Designing a nanobody against a RusA family endodeoxyribonuclease

This site asks a binder to handle nonpolar and charged chemistry side by side. Hydrophobic side chains on a strand and its neighboring loops lie among glutamates, and a helix adds a largely polar flank. Covering nonpolar surface releases water, but covering a charge is costly unless the binder supplies a partner for it.

The target is a bacterial crossover junction endodeoxyribonuclease of the RusA family, and the binder is a nanobody (VHH). Nothing here has been assayed: every structure and every effect on binding is a model's prediction.

Target sequence: MTDESLVIILPLPAKNLHPNHPIASMKGRFAKASAAKRYRKLAREHIRQEEISSAPWPHIEVQVTFYHPTKRRRDTDNAIASIKSAYDGIVDSGLVSDDTPEYMTRREPEFKFDPEFPRIEFVLTRLERPK

Starting nanobody: QVQLVESGGGLVQAGGSLRLSCAASGSILNHQMGGWYRQAPGKQRELVAVILGLGFTFYADSVEGRSTISSDNAKNTVYLQLSSLKPEDTAVYYCNARPSRRGRNPEVYQYWGQGTQVTVSS

A model of the two together, with the target as the first chain:
Amino acid sequence: MTDESLVIILPLPAKNLHPNHPIASMKGRFAKASAAKRYRKLAREHIRQEEISSAPWPHIEVQVTFYHPTKRRRDTDNAIASIKSAYDGIVDSGLVSDDTPEYMTRREPEFKFDPEFPRIEFVLTRLERPK
Amino acid sequence: QVQLVESGGGLVQAGGSLRLSCAASGSILNHQMGGWYRQAPGKQRELVAVILGLGFTFYADSVEGRSTISSDNAKNTVYLQLSSLKPEDTAVYYCNARPSRRGRNPEVYQYWGQGTQVTVSS
């Protein structure tokens, strides 16, 4: 059966959330922590405003697509790391109980070129777990 | 089912302003995104502006600083204010909505309006 899904669209993460971004000061470390907190809150609040359910979904499948403004090659692991705080926000929202395999399946991310509208798209699909 | 109706287009002098409106008829539950696109004759449709949930906005370079997208959730309406208009802004402007929720059976991922003509004379 086709299950319901939620699509959230976020801006690309701040540059200092990329693992290769140089950080050489305490001010820079504080700024990175603040950026992560803001991105986490952004993901959480996008989901909460949908008012989907009072109870968490039993399981979700997550498909993420990165829409980059350039065709430059990107390290897949670094790209995933740059949006880690958004996954924390998904759990914070109450949509799902946790990000462990019992509750969340993460599909291989997709990477696309879109110079007009750089963004991150999450498709969060509700799955049932009998028993 | 959802219908999007654009209004506010027309003929305007270069340097002038227009406010485009996109009103939804029917229920557009739980929208995360409203957008405006445009298409000039002989060209591909291009993005103008997007408003996401929580008020985050994104603008095409060609209109940055000359446009403002906003929403009025109580009226189920998205607005695009265009200012300092140039002849190259002449196009049919379309609004777009992407529902955040996709039900078990529906496969509709976007809705488009019929378009409203904007003509900027020199």

Residues are numbered sequentially along each chain, without an antibody numbering scheme. At the start, the binder's CDR3 pairs backbone to backbone with the target strand at Ser5 and Val7, and the binder's Arg98 and Arg101 form salt bridges with target Glu121 and Glu4. CDR2 reaches the helix around target His46, while side chains from CDR1, CDR2 and the framework gather around target Phe117. Each step edits the running best and is compared with it.

1. Per the run, p.His31Phe appears to be neutral for predicted binding. His31, in the binder's CDR1, only grazes Gln49 and Glu50 of the target helix, and phenylalanine makes no lasting contact. Little is lost, and these polar neighbors offer a hydrophobic ring little in return. The starting design remains the running best.

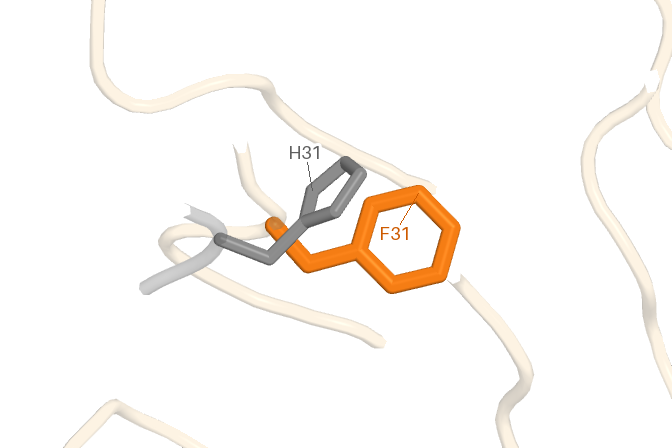
The p.His31Phe edit, with the old side chain in gray and the new one in orange; target residues, blue in these close-ups, are too distant to be drawn here. Throughout, dashed lines are the polar contacts of just the one model drawn; the discussion ignores those that don't recur across predictions.

2. The CDR3 edit p.Arg98His seems to diminish predicted affinity. The binder's Arg98 forms a salt bridge with target Glu121, although it also lies near the like charge of target Arg119. Histidine, shorter and mostly uncharged, merely brushes Ile9 and Glu121. The salt bridge is probably worth more than the repulsion costs, and Arg98 stays.

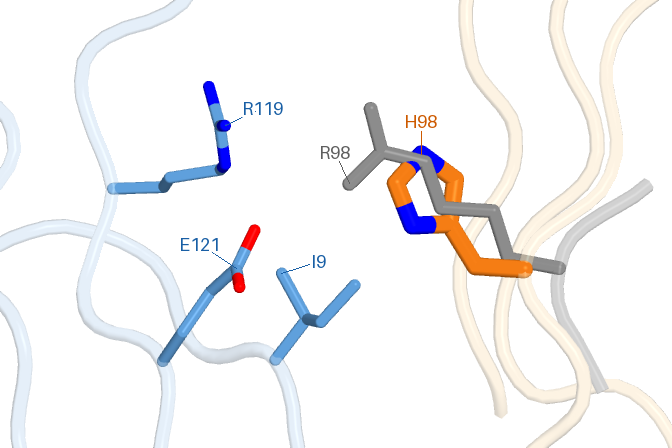
The p.Arg98His edit beside target Ile9, Arg119 and Glu121.

3. Together, p.Gln32Ser in CDR1 and p.Gly53Ala in CDR2 are predicted to be favorable for binding. Gln32 has only a marginal contact with target Glu50, and serine has no steady partner. Ala53 keeps the glycine's backbone hydrogen bond to target His46 and also rests against that residue. Nearby, the binder's His31 now hydrogen bonds to Glu50 and lies against it, and the backbone of Leu54 bonds to target Gln49. CDR1 and CDR2 may sit more snugly on the helix, though neither edit can be credited alone. Both enter the running best.

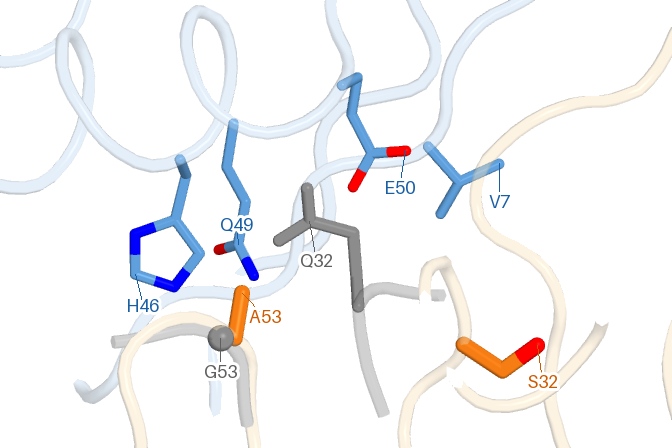
The p.Gly53Ala and p.Gln32Ser edits with target Val7, His46, Gln49 and Glu50.

4. Per the run, p.Ala53Asn with p.Pro106Leu appears to leave predicted binding about where it is. Asn53 gives up the contacts with target His46 for hydrogen bonds to Gln49 and Glu50, further along the helix. In CDR3, Pro106 has no steady partner and leucine just reaches target Asp3, while the binder's Arg102 loses a backbone hydrogen bond to Ser5. Gains and losses may cancel, and neither edit is kept.

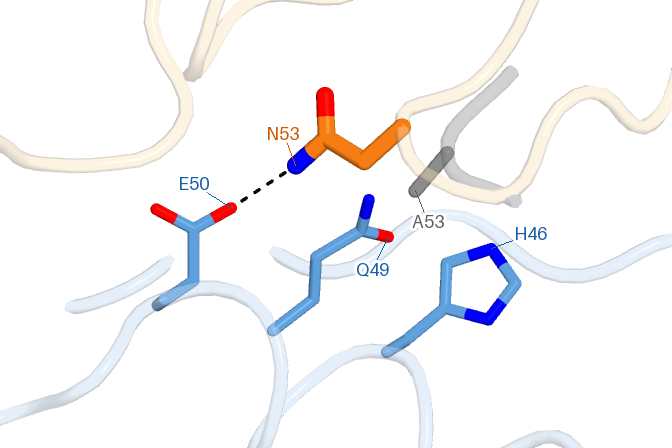
The p.Ala53Asn edit facing target His46, Gln49 and Glu50.

5. The CDR3 edit p.Arg102Leu seems to enhance predicted affinity. Leucine preserves the backbone pairing with target Ser5 and the contact with Val7, though an additional hydrogen bond to Ser5 goes. A nonpolar side chain plausibly suits a valine neighbor better than a charged one does. CDR1 also resettles: the binder's Ser32 now lies against target Val7 and Ile9, and Asn30 replaces His31 against Glu50. Ala53 loses its hydrogen bond to His46. The gain may therefore be partly indirect. Leu102 joins the running best.

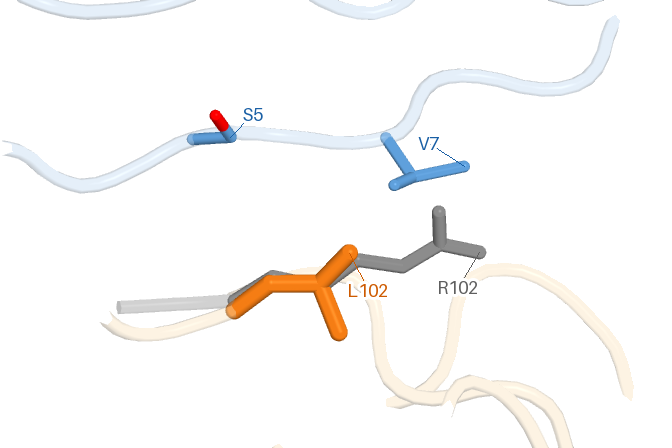
The p.Arg102Leu edit alongside target Ser5 and Val7.

6. The edit p.Pro99Phe, also in CDR3, is predicted to be strongly unfavorable for binding. Pro99 only skims target Val7, and phenylalanine finds no steady contact, yet the whole binder shifts. Its Asn30 and Ser32 lose their packing against the helix and strand. New contacts, from framework Tyr37 and Arg45 to target Glu116 and from Arg98 to Phe117, do not compensate. Proline restricts the backbone, so it may shape the loop for strand pairing; alternatively, the large ring may not fit. Pro99 is retained.

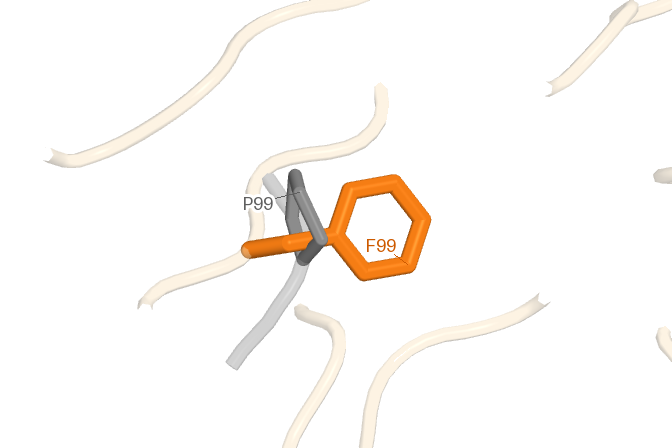
The p.Pro99Phe edit, with the old binder laid onto the new pose and no target residue near enough to draw.

7. Per the run, p.Leu52Ile with p.Leu54Tyr appears to compromise predicted binding. In the running best, these CDR2 leucines cover a broad area: Leu52 touches target Ile9, Leu10 and Phe117, and Leu54 touches Leu42, Glu45 and His46. Isoleucine keeps only Ile9, and tyrosine only Leu42. The binder's Ser32 also leaves Val7, although Leu47 gains a backbone hydrogen bond to Glu116. Earlier branching in one side chain and a rigid ring in the other may fit less well, but their effects cannot be separated. Both leucines stay.

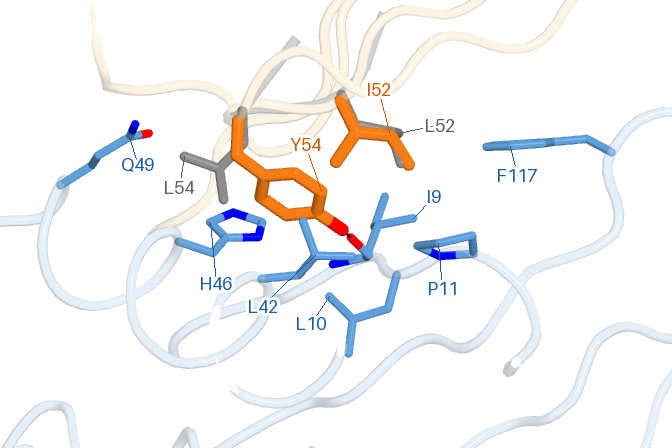
The p.Leu52Ile and p.Leu54Tyr edits among target Ile9, Leu10, Pro11, Leu42, His46, Gln49 and Phe117.

8. In CDR1, p.Ser32Val seems to leave predicted affinity intact. Valine keeps the serine's contacts with target Val7 and Ile9 and adds Ile8, as suits a hydrophobic strand. However, the binder's Ala53 and Leu54 lose contact with His46 and Leu42 respectively, and its Glu46 comes near the like charge of target Glu116. What the strand gains may be paid for elsewhere. The running best keeps Ser32.

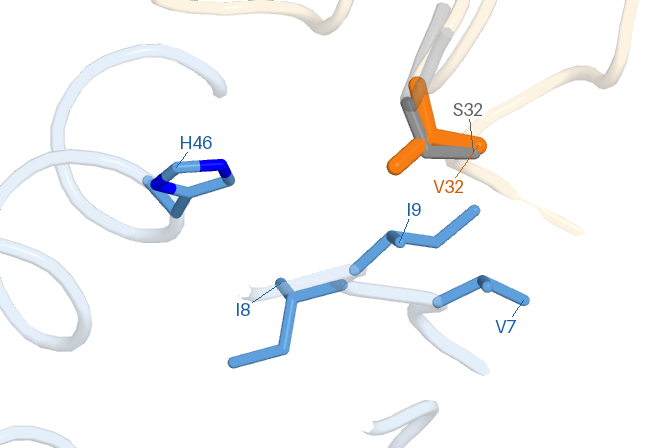
The p.Ser32Val edit with target Val7, Ile8, Ile9 and His46.

9. The CDR2 edit p.Phe58His is predicted to be favorable for binding. Phenylalanine lies against target Phe117, and histidine does the same while also hydrogen bonding to the backbone of Glu116. The binder's Leu47 gains a backbone hydrogen bond to Glu116 too, although Ala53 and Leu54 lose contact with His46 and Leu42. The likely advantage is a ring that can both cover an aromatic neighbor and satisfy a polar backbone group. His58 is carried forward.

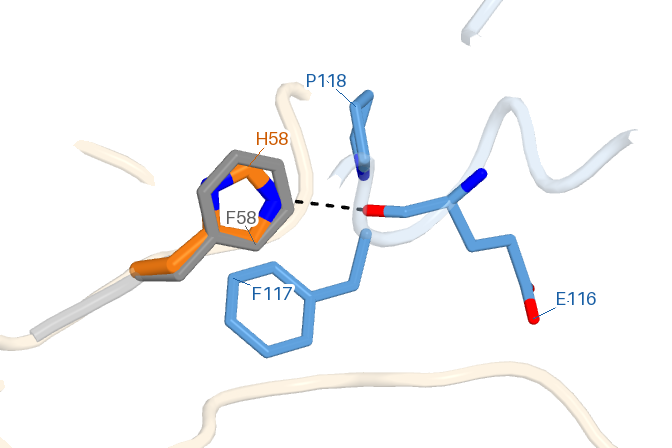
The p.Phe58His edit next to target Glu116, Phe117 and Pro118.

10. Per the run, p.Met33Asn appears to weaken predicted binding. Met33, in CDR1, spans target Ile9 and Phe117, whereas the shorter, polar asparagine reaches only Ile9. The binder's Ser32 also loses Val7 and Ile9, Leu52 loses Leu10, and Glu46 approaches target Glu116. Renewed contact between the binder's His31 and Glu50 does not make up for this. The hydrophobic center seems to need a long nonpolar side chain here, and Met33 stays.

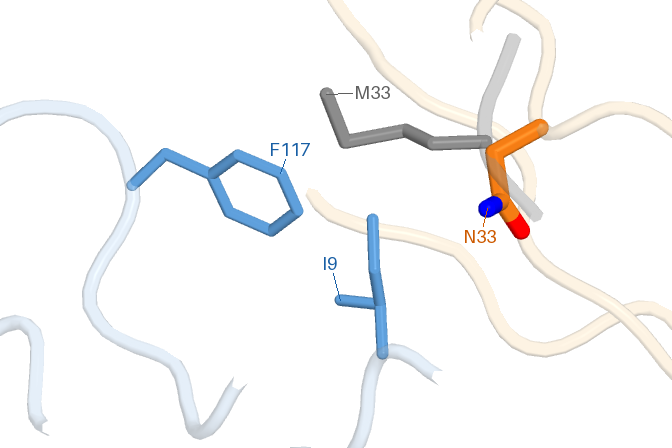
The p.Met33Asn edit with target Ile9 and Phe117.

11. In CDR3, p.Arg104Pro seems to leave predicted affinity unchanged. Arginine and proline both rest against Asp3, near the target's N terminus. The arginine makes no salt bridge there, which may be why its charge is dispensable. The running best is unchanged.

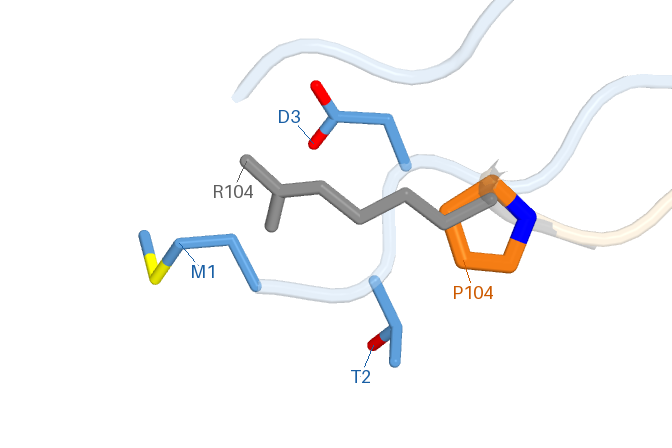
The p.Arg104Pro edit near target Met1, Thr2 and Asp3.

12. The CDR3 pair p.Arg98Ile and p.Gly103Asn is predicted to be unfavorable for binding. Ile98 contacts target Val7 and Ile9 but cannot form the salt bridge with Glu121. Gly103 grazes Asp3, and asparagine only extends that light contact to Thr2 and Glu4. Elsewhere, the binder's Tyr109 hydrogen bonds to Glu121, Ser32 bonds to the Val7 backbone and Ser100 leans on Glu50, while Met33 loses Ile9 and Leu54 loses Gln49. The missing salt bridge is the likely cause, in line with step 2, but Asn103 may contribute. Neither edit is kept.

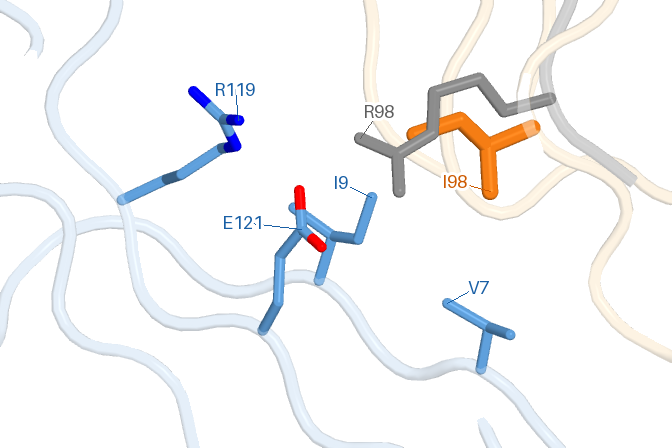
The p.Arg98Ile edit with target Val7, Ile9, Arg119 and Glu121.

13. Per the run, p.Tyr109Trp appears to be neutral for predicted binding. Tyr109, late in CDR3, has no steady partner in the running best, and tryptophan only brushes target Val123. A larger ring presumably adds little when it covers so little surface. Tyr109 remains.

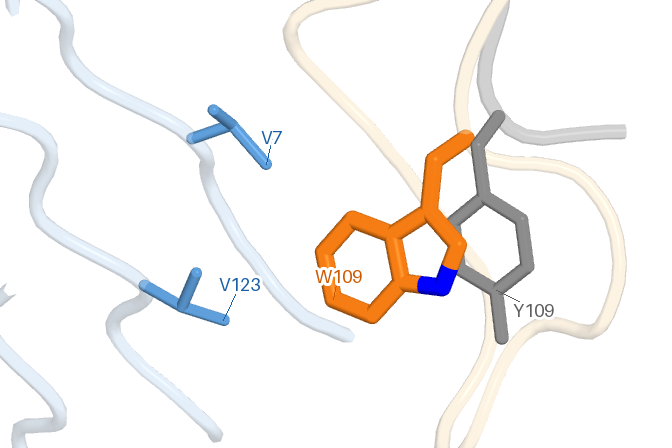
The p.Tyr109Trp edit with target Val7 and Val123.

14. The CDR1 edit p.Asn30Ser seems to preserve predicted affinity. Asparagine and serine each hydrogen bond to target Glu50, so either small donor apparently serves this carboxylate. With no clear gain, Asn30 stays.

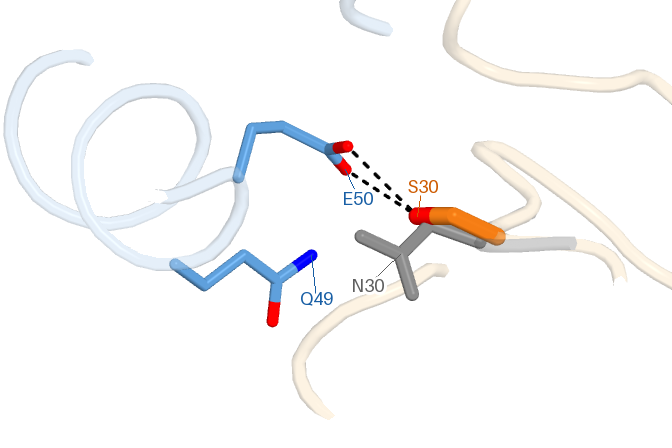
The p.Asn30Ser edit beside target Gln49 and Glu50.

15. In CDR2, p.Phe56His is predicted to be neutral for binding. Both rings lie against target Pro11. This is the same substitution as in step 9, but here histidine finds no new hydrogen bond, which may explain the different result. The running best keeps Phe56.

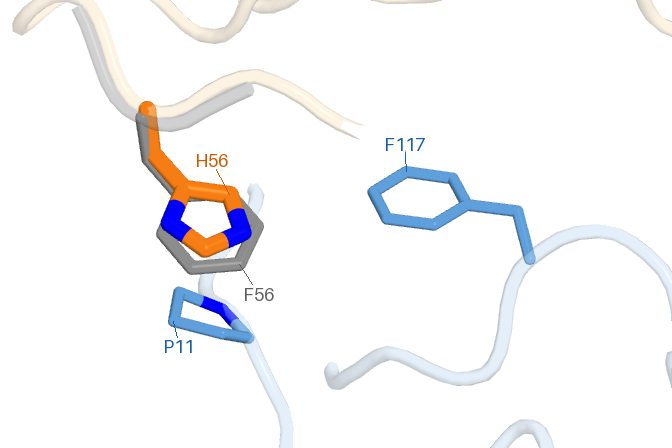
The p.Phe56His edit with target Pro11 and Phe117.

16. Per the run, p.Arg98Leu appears to compromise predicted binding. Leucine touches target Val7 and removes the repulsion with Arg119, but it forfeits the salt bridge with Glu121. The binder's Ser32 loses Val7 and Ile9, and Met33 loses Ile9, while Leu102 gains contact with Ser5. As a lone edit, this strengthens the inference that nonpolar contact cannot replace the charge pair. Arg98 is retained.

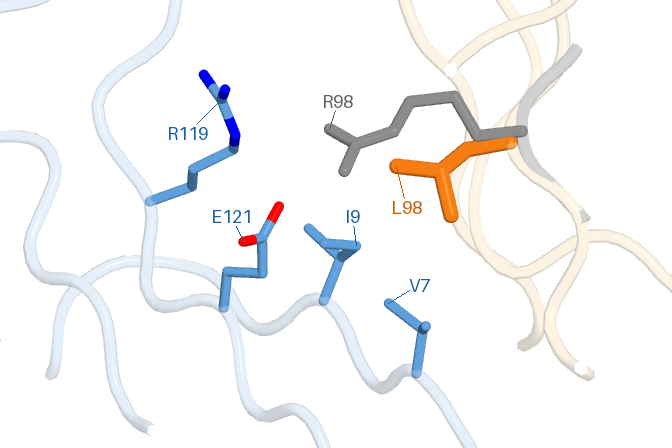
The p.Arg98Leu edit among target Val7, Ile9, Arg119 and Glu121.

17. The CDR3 edit p.Arg104Met seems to leave predicted affinity intact. The contact moves from target Asp3 to Thr2, while the binder's Arg101 settles against Glu50 and Leu102 against Ser5. As with proline, this peripheral position appears tolerant, and the edit is not carried forward.

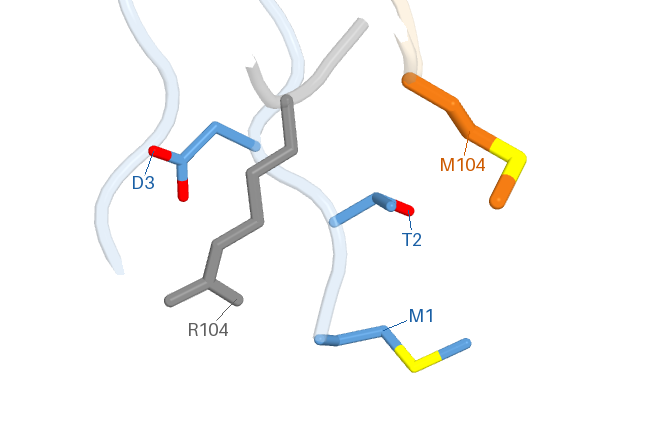
The p.Arg104Met edit near target Met1, Thr2 and Asp3.

The best design overall is the one reached in step 9, carrying p.Gln32Ser, p.Gly53Ala, p.Phe58His and p.Arg102Leu. It is predicted to bind far better than the starting nanobody, and its interface is modelled with confidence.

Final nanobody: QVQLVESGGGLVQAGGSLRLSCAASGSILNHSMGGWYRQAPGKQRELVAVILALGFTHYADSVEGRSTISSDNAKNTVYLQLSSLKPEDTAVYYCNARPSRLGRNPEVYQYWGQGTQVTVSS

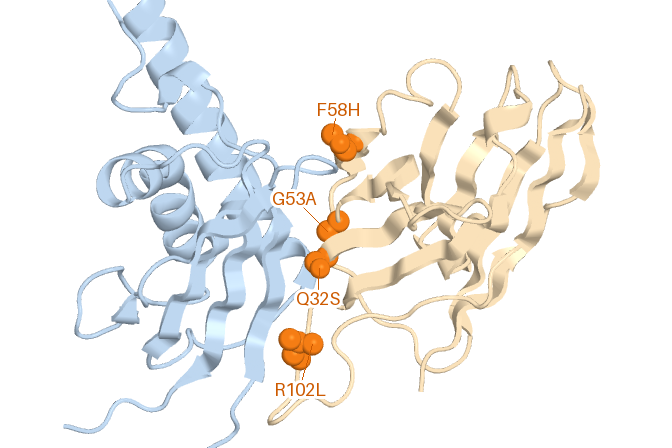
The whole final complex, with the target in pale blue, the binder in pale orange and the side chains that differ from the start as orange spheres.

For this target, the predictions favor a nonpolar center with well-matched polar partners around it. The binder's Met33, Val50 and Leu52 cover the patch formed by target Ile9, Leu10 and Phe117, and Leu54 lies along the helix. At binder position 58, a ring that also hydrogen bonds to the Glu116 backbone is preferred, while either ring tested at position 56 serves against Pro11. The target strand calls for backbone pairing from Ser100 and Leu102, with leucine preferred to arginine beside Val7 and proline kept at position 99. The target's glutamates are met by Arg98 at Glu121, Arg101 at Glu4 and Glu50, and a small donor at position 30, also at Glu50. Serine at 32 and alanine at 53 are favored as a pair, though both positions admit alternatives.

The predictions argue against removing the charge at binder position 98, putting a short polar residue at 33, replacing the leucines at 52 and 54 together with isoleucine and tyrosine and, most strongly, exchanging Pro99 for a bulky ring. The edits tried at the peripheral positions 31, 104 and 109 are expected to make little difference.